Side-chain swaps in a minibinder against a Salinigranum protein

The target was a sucrose-phosphatase C-terminal domain-containing protein from Salinigranum, of which the sequence here may represent one domain.

Target sequence: MTETDSSLVEQCRREVDELHAFFELWFVGELPQQRTELRRFEGVLAEDFRMIQPSGLTRSRDGIVADVFDAHGAHEDVTVETSTFEPRVVGETCLGTYEEWQTTGEERTGRVATVLFRRAEGTPNGVEWVHLHETWLAE

The site centred on a helical stretch of the target from R14 to V28, where acidic E18 and E24 lay beside nonpolar A21, F22 and L25. Around it were the target's E30 to P32 loop, helical E37 and R40, a strand from T79 to E81, and a loop from G122 to N125. The binder had 63 residues and met this surface with two helices.

Starting binder sequence: SEIKREFFLIRASRAYRMVVRAGKKFLKAYENAKNGGDIEKAKKALERLIKFIKQFIEILKQQ

In silico complex, binder last:
């Protein structure tokens, strides 16, 4: 792994961790429900971003942003955690996997995610989300 | 530089909120462990708190 590849991997790892910390604050309602506050999420999505949800439904950038905006405060006591990010540098991109676990009280739900990252100036960690595919993890 | 200061303030505020939230969850888990509850939950909550403290420190170093 080259020094440039190492930097990209660390940027992606940091982005996964930081965005999910943002989601926890957003879902519990501790951040203002404002489009400008949601820029932390909307602003890191590539123009051509696509997401495949655990149901198999494909969502556009605008669709998923609207869904997340409406989810503000919907999970007052959730913790959102991610597993170790497993990266693979592919040319100028980073393809990675991680698990996302949401816990409320004694209940947990989990999903495994595959993400494609691309370098992007003007984002908090220098990367943008290009594609996200999630699958429900069994209990 | 004004843009950099805005980034710093926004990131610092979110990091601070995560430290406070993780701290509250640790205190609750620790009290539960003292009363016969699961010590591993308290250990996990402490590790999470330490993670967010480290993130906050890193952001503060940028100012």

All structures and changes in binding described here were computed from predicted interfaces, and none was measured. Each mutant was made from the baseline, meaning the best design up to that point, and was compared with it.

Mutant 1. K41N replaced a lysine on the binder's second helix that formed a salt bridge with target E106. The swap was predicted to be harmless but brought no gain, so the starting design remained the baseline. Asparagine made no lasting contact with the target, which suggested that the lost ion pair had contributed little.

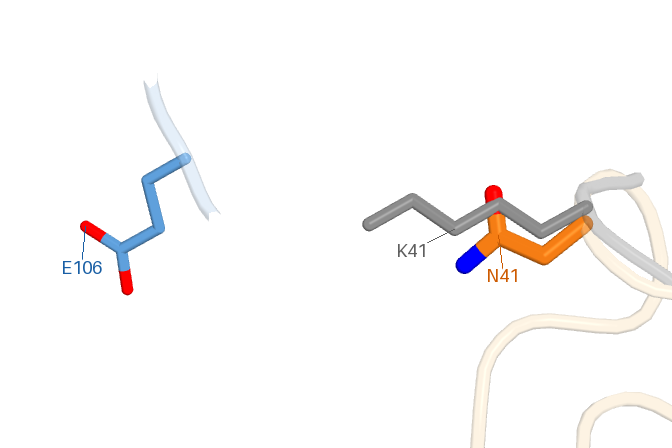
K41N beside target E106, with the old side chain gray, the new one orange and target residues blue. The close-ups each come from a single predicted structure, whose polar contacts are dashed; the discussion ignores those that don't recur across predictions.

Mutant 2. On the first helix, R11T put threonine in place of an arginine paired with target E18. The mutant scored about level with the baseline and was not kept. Threonine found no steady partner, and binder K25 lost its packing against target T79. In the starting design, the bridge to target E18 appeared dispensable.

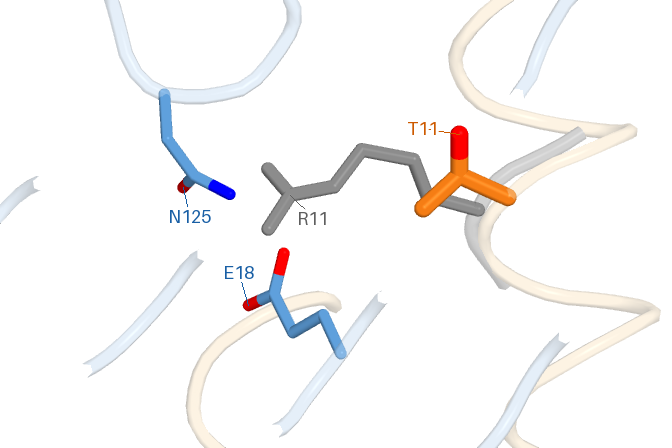
R11T with target E18 and N125.

Mutant 3. F8Y added a hydroxyl to a first-helix phenylalanine that had no regular contact with the target. It was expected neither to help nor to hurt, and the baseline stood. Tyrosine likewise stayed out of the interface, so the hydroxyl presumably had no target group to bond with.

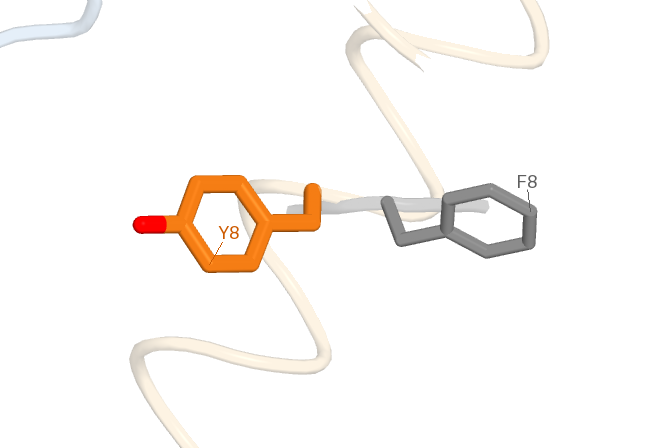
F8Y, with no target residue near enough to draw.

Mutant 4. Q62E introduced a negative charge near the end of the second helix, where glutamine had no steady target partner. This mutant scored above the baseline and replaced it. The glutamate only grazed target R14, but binder F7 now rested against target T123 and P124, and binder R11 packed against target E18. Attraction to the target's arginine may have settled the binder into a closer fit, although the direct contact was too faint to explain the gain with certainty.

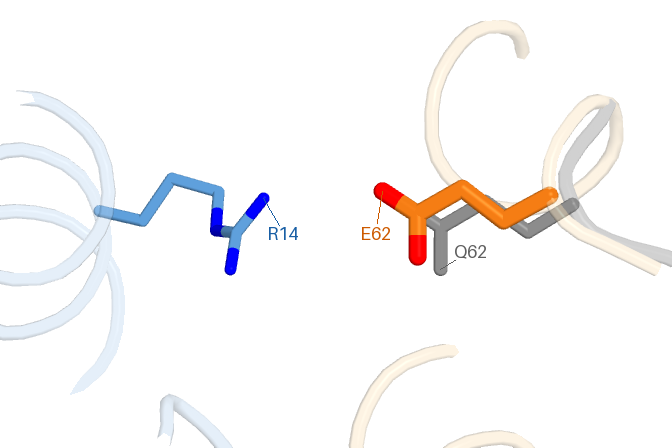
Q62E with target R14, the old binder overlaid on the new pose.

Mutant 5. M18K exchanged a first-helix methionine that lay against target A21, E24 and L25. The swap was predicted to be very harmful and was discarded. The binder could no longer be placed reliably on the target. Lysine resembles methionine in length and flexibility, so the likely cost was burying a charge against the target's alanine and leucine.

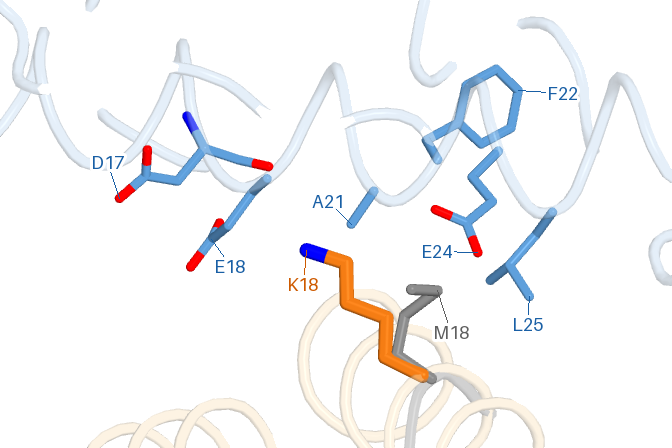
M18K overlaid on the earlier pose, with target D17, E18, A21, F22, E24 and L25.

Mutant 6. R11K changed the binder arginine that now packed against target E18 and P124, bridged to the former, and sat near the like charge of target R14. It scored below the baseline, and arginine stayed. Lysine kept the salt bridge, remained near target R14 and hydrogen-bonded to target N125, but lost the packing. In this baseline, arginine's broad, flat guanidinium group seemed to supply something beyond charge.

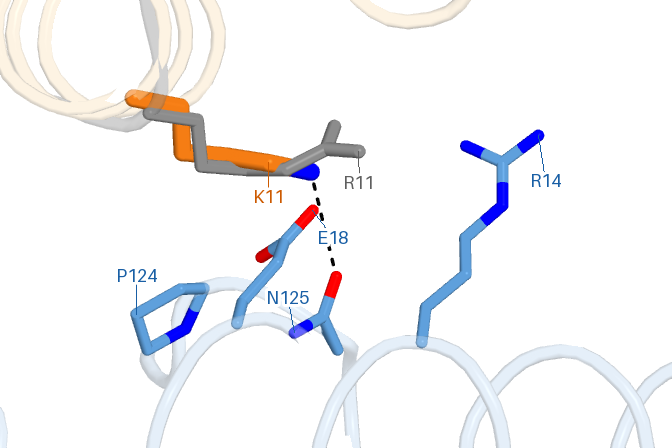
R11K with target R14, E18, P124 and N125.

Mutant 7. R21Y replaced a first-helix arginine that packed against target E24 and V28, formed salt bridges with target E24 and E30, and hydrogen-bonded to the backbone of target V78. The swap was expected to help, and the baseline became Q62E+R21Y. Tyrosine lay across target E24, L25, V28 and E30. Binder K24 gained a bridge to target E30, and binder R11 packed against target N125, while contacts from binder R17, K25 and R48 to target L25, T79 and V80, respectively, were lost. A ring covering nonpolar surface was probably worth more here than arginine's polar bonds.

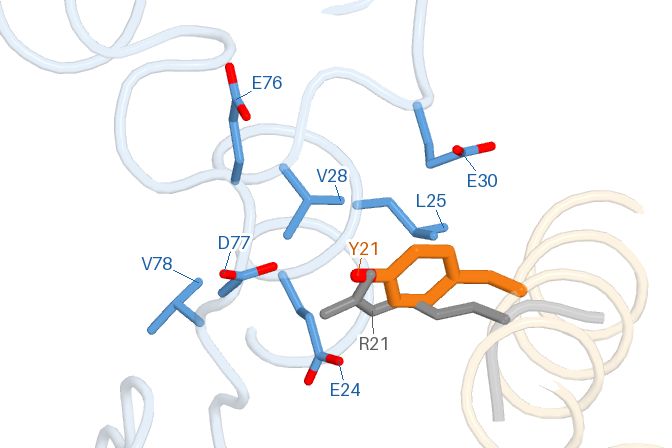
R21Y with target E24, L25, V28, E30, E76, D77 and V78.

Mutant 8. R11L put leucine where the binder's arginine, still near target R14, bridged to target E18, packed against target P124 and N125, and hydrogen-bonded to the latter. The mutant scored far below the baseline and was set aside. No dependable bound arrangement emerged. Leucine can form neither side-chain bond, and since threonine had been tolerated in the starting design, the position had apparently grown in importance as the binder engaged the target loop.

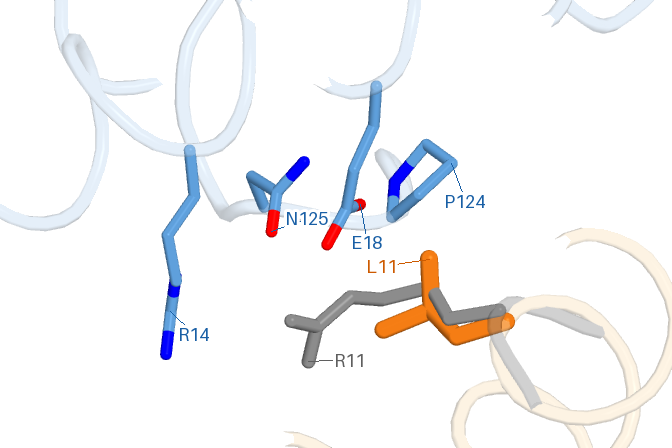
R11L overlaid on the earlier pose, with target R14, E18, P124 and N125.

Mutant 9. F7S substituted serine for the first-helix phenylalanine resting on target G122, T123 and P124. Predicted to be harmful, it was not carried forward. Serine held no steady contact, and the binder shifted. Binder R11 lost its hold on target E18 and P124, while binder R14, R17 and M18 picked up target L31, P32 and F22, respectively. The ring seemed to anchor this end of the helix and keep binder R11 in position.

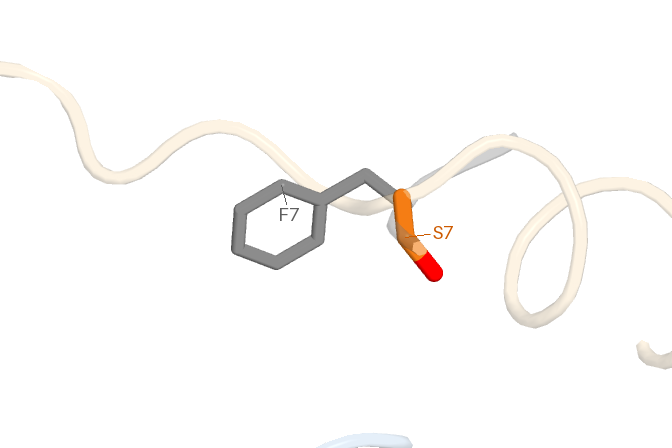
F7S, the old binder overlaid on the new pose, with no target residue near enough to draw.

Mutant 10. F7E exchanged the same ring, seated on target G122 to P124, for glutamate. This swap was expected to hurt greatly, and phenylalanine was retained. Glutamate made no lasting contact, and binder R11 again lost target E18 and P124, despite new binder contacts with target E24, P32 and T79. Both replacements removed the ring's packing, and a negative charge near an acidic target surface may have added to the cost of this one.

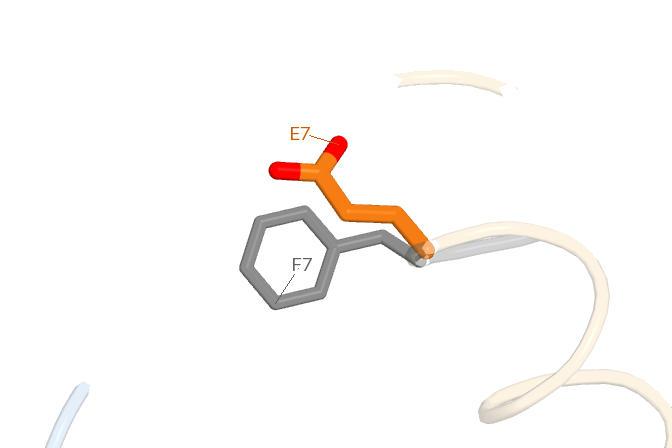
F7E, the old binder overlaid on the new pose, with no target residue in drawing range.

Mutant 11. R11K was made again, now in Q62E+R21Y, where the arginine engaged target E18, P124 and N125. It scored far below this baseline and was dropped. Lysine stayed near target R14, bridged to target E18, and hydrogen-bonded to target N125 and the backbone of target P124. Binder K25, R48 and Q55 also gained hydrogen bonds. These evidently did not compensate, and the likeliest deficit was again the arginine's packing against the loop.

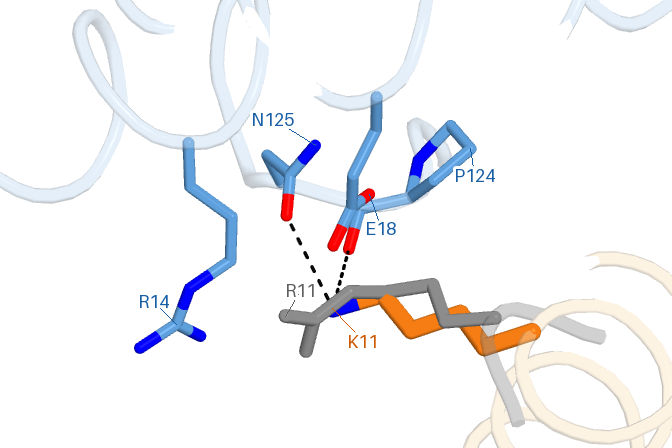
R11K among target R14, E18, P124 and N125.

Mutant 12. I3E altered an isoleucine near the start of the first helix that had no persistent target contact. The prediction was for a harmless swap with no benefit, leaving the baseline in place. Glutamate just brushed target G122, so the position probably lay too far out on the rim to matter.

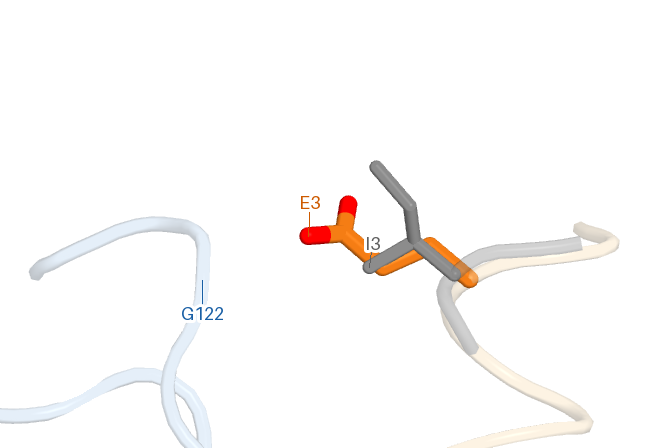
I3E with target G122.

Mutant 13. R48D reversed the charge of a second-helix arginine that bridged to target E24 and E81 and packed against target T79. The mutant fell far below the baseline and was not adopted. Its placement on the target was uncertain. A short acid facing two glutamates would probably replace attraction with repulsion.

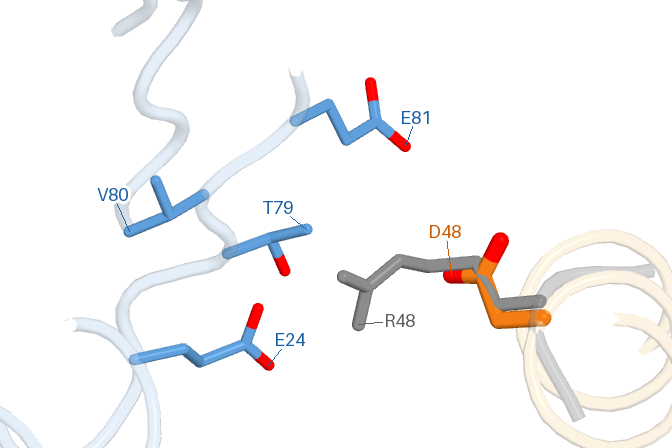
R48D with target E24, T79, V80 and E81.

Mutant 14. R48K replaced the same arginine, with its contacts to target E24, T79 and E81, by another positive residue. It too was predicted to be very harmful, and the baseline held. Again there was no reliable pose, so charge alone appeared insufficient. Arginine's reach and multiple hydrogen-bond donors may let it span both glutamates in a way that lysine's single amino group cannot.

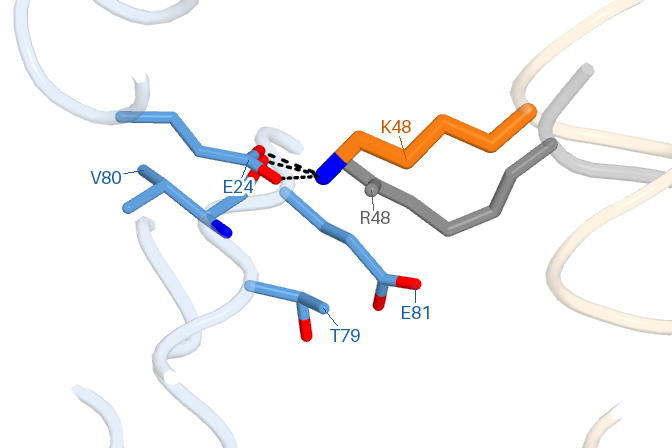
R48K with target E24, T79, V80 and E81.

Mutant 15. R14I replaced an arginine on the binder's first helix that lay against target F22, bridged to target E37 and sat close to target R40. The swap was predicted to be helpful, making Q62E+R21Y+R14I the baseline. Isoleucine kept the contact with target F22 and gave up both charged interactions. Relief from the neighbouring positive charge, together with a nonpolar partner for the ring, plausibly outweighed the lost bridge.

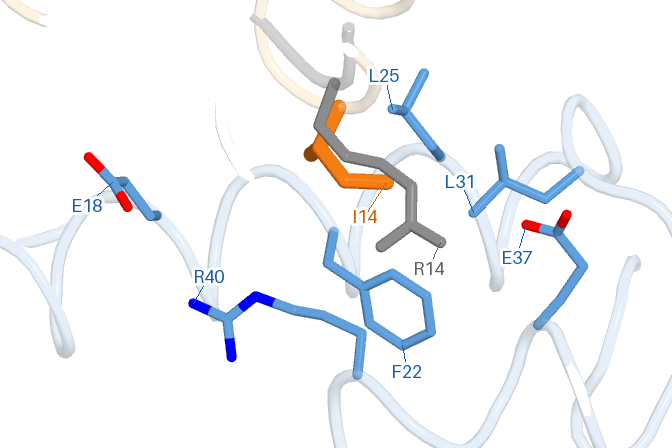
Binder R14I with target E18, F22, L25, L31, E37 and R40.

Mutant 16. I14V trimmed one carbon from the isoleucine lying against target F22. The mutant scored about the same as the baseline, which kept isoleucine. Valine reached the same ring, suggesting that either branched nonpolar side chain sufficed.

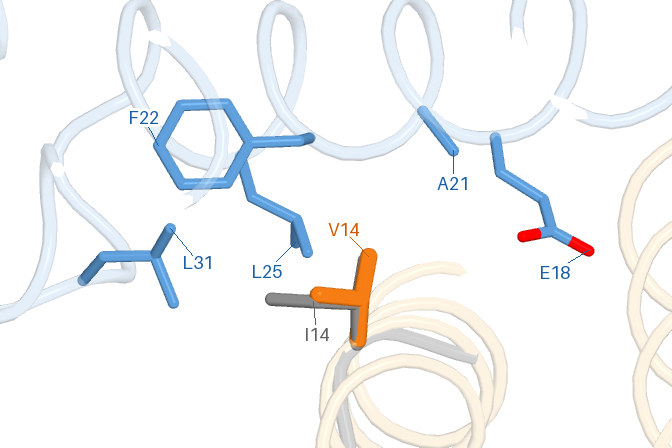
I14V with target E18, A21, F22, L25 and L31.

Mutant 17. R17I replaced a first-helix arginine that by then packed against target L31 and bridged to target E37. Little change in binding was expected, and the swap was not retained. Isoleucine packed against target L25 and L31, and binder I14 gained contact with target R40. The added packing may have roughly balanced the lost ion pair.

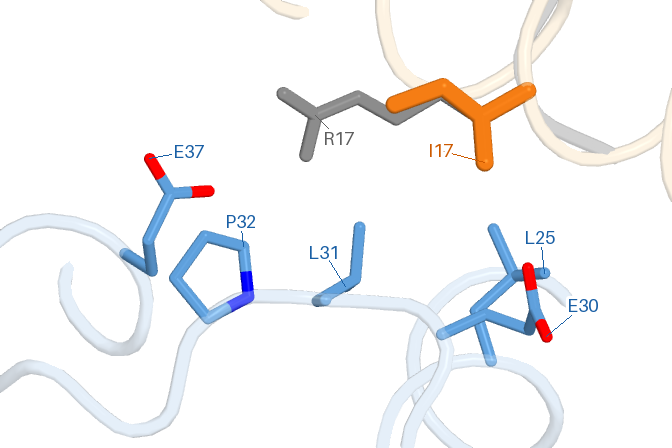
R17I with target L25, E30, L31, P32 and E37.

The best design overall was R14I+R21Y+Q62E. It scored far above the starting binder, and its interface was predicted with confidence.

Final binder sequence: SEIKREFFLIRASIAYRMVVYAGKKFLKAYENAKNGGDIEKAKKALERLIKFIKQFIEILKEQ

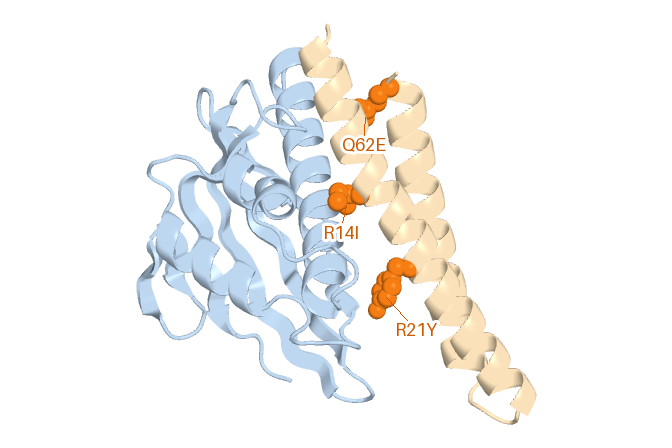
The final complex, with the target pale blue, the binder pale orange and the side chains that differ from the start as orange spheres.

The predictions favored a row of nonpolar and aromatic side chains along the binder's first helix. Binder F7 covered the target loop from G122 to P124, isoleucine or valine at binder position 14 met target F22, binder M18 lay over target A21, E24 and L25, and binder Y21 extended the packing to target V28 and E30. They also favored two arginines for which lysine was a poor substitute: binder R11, between target E18 and the loop at P124 and N125, and binder R48, between target E24 and E81. Glutamate was preferred to glutamine at binder position 62, where it formed a salt bridge with target R14 in the final model.

The swaps to avoid, on these predictions, were lysine at binder position 18, a small polar or acidic residue at position 7, and replacement of the arginine at 11 or 48 in the developed interface. Binder positions 3, 8, 17 and 41 tolerated the swaps tried. A salt bridge alone was a poor guide to a residue's value, since those from binder positions 14, 17, 21 and 41 could be given up at no predicted cost, whereas the favored arginines appeared to match the target in shape as well as charge.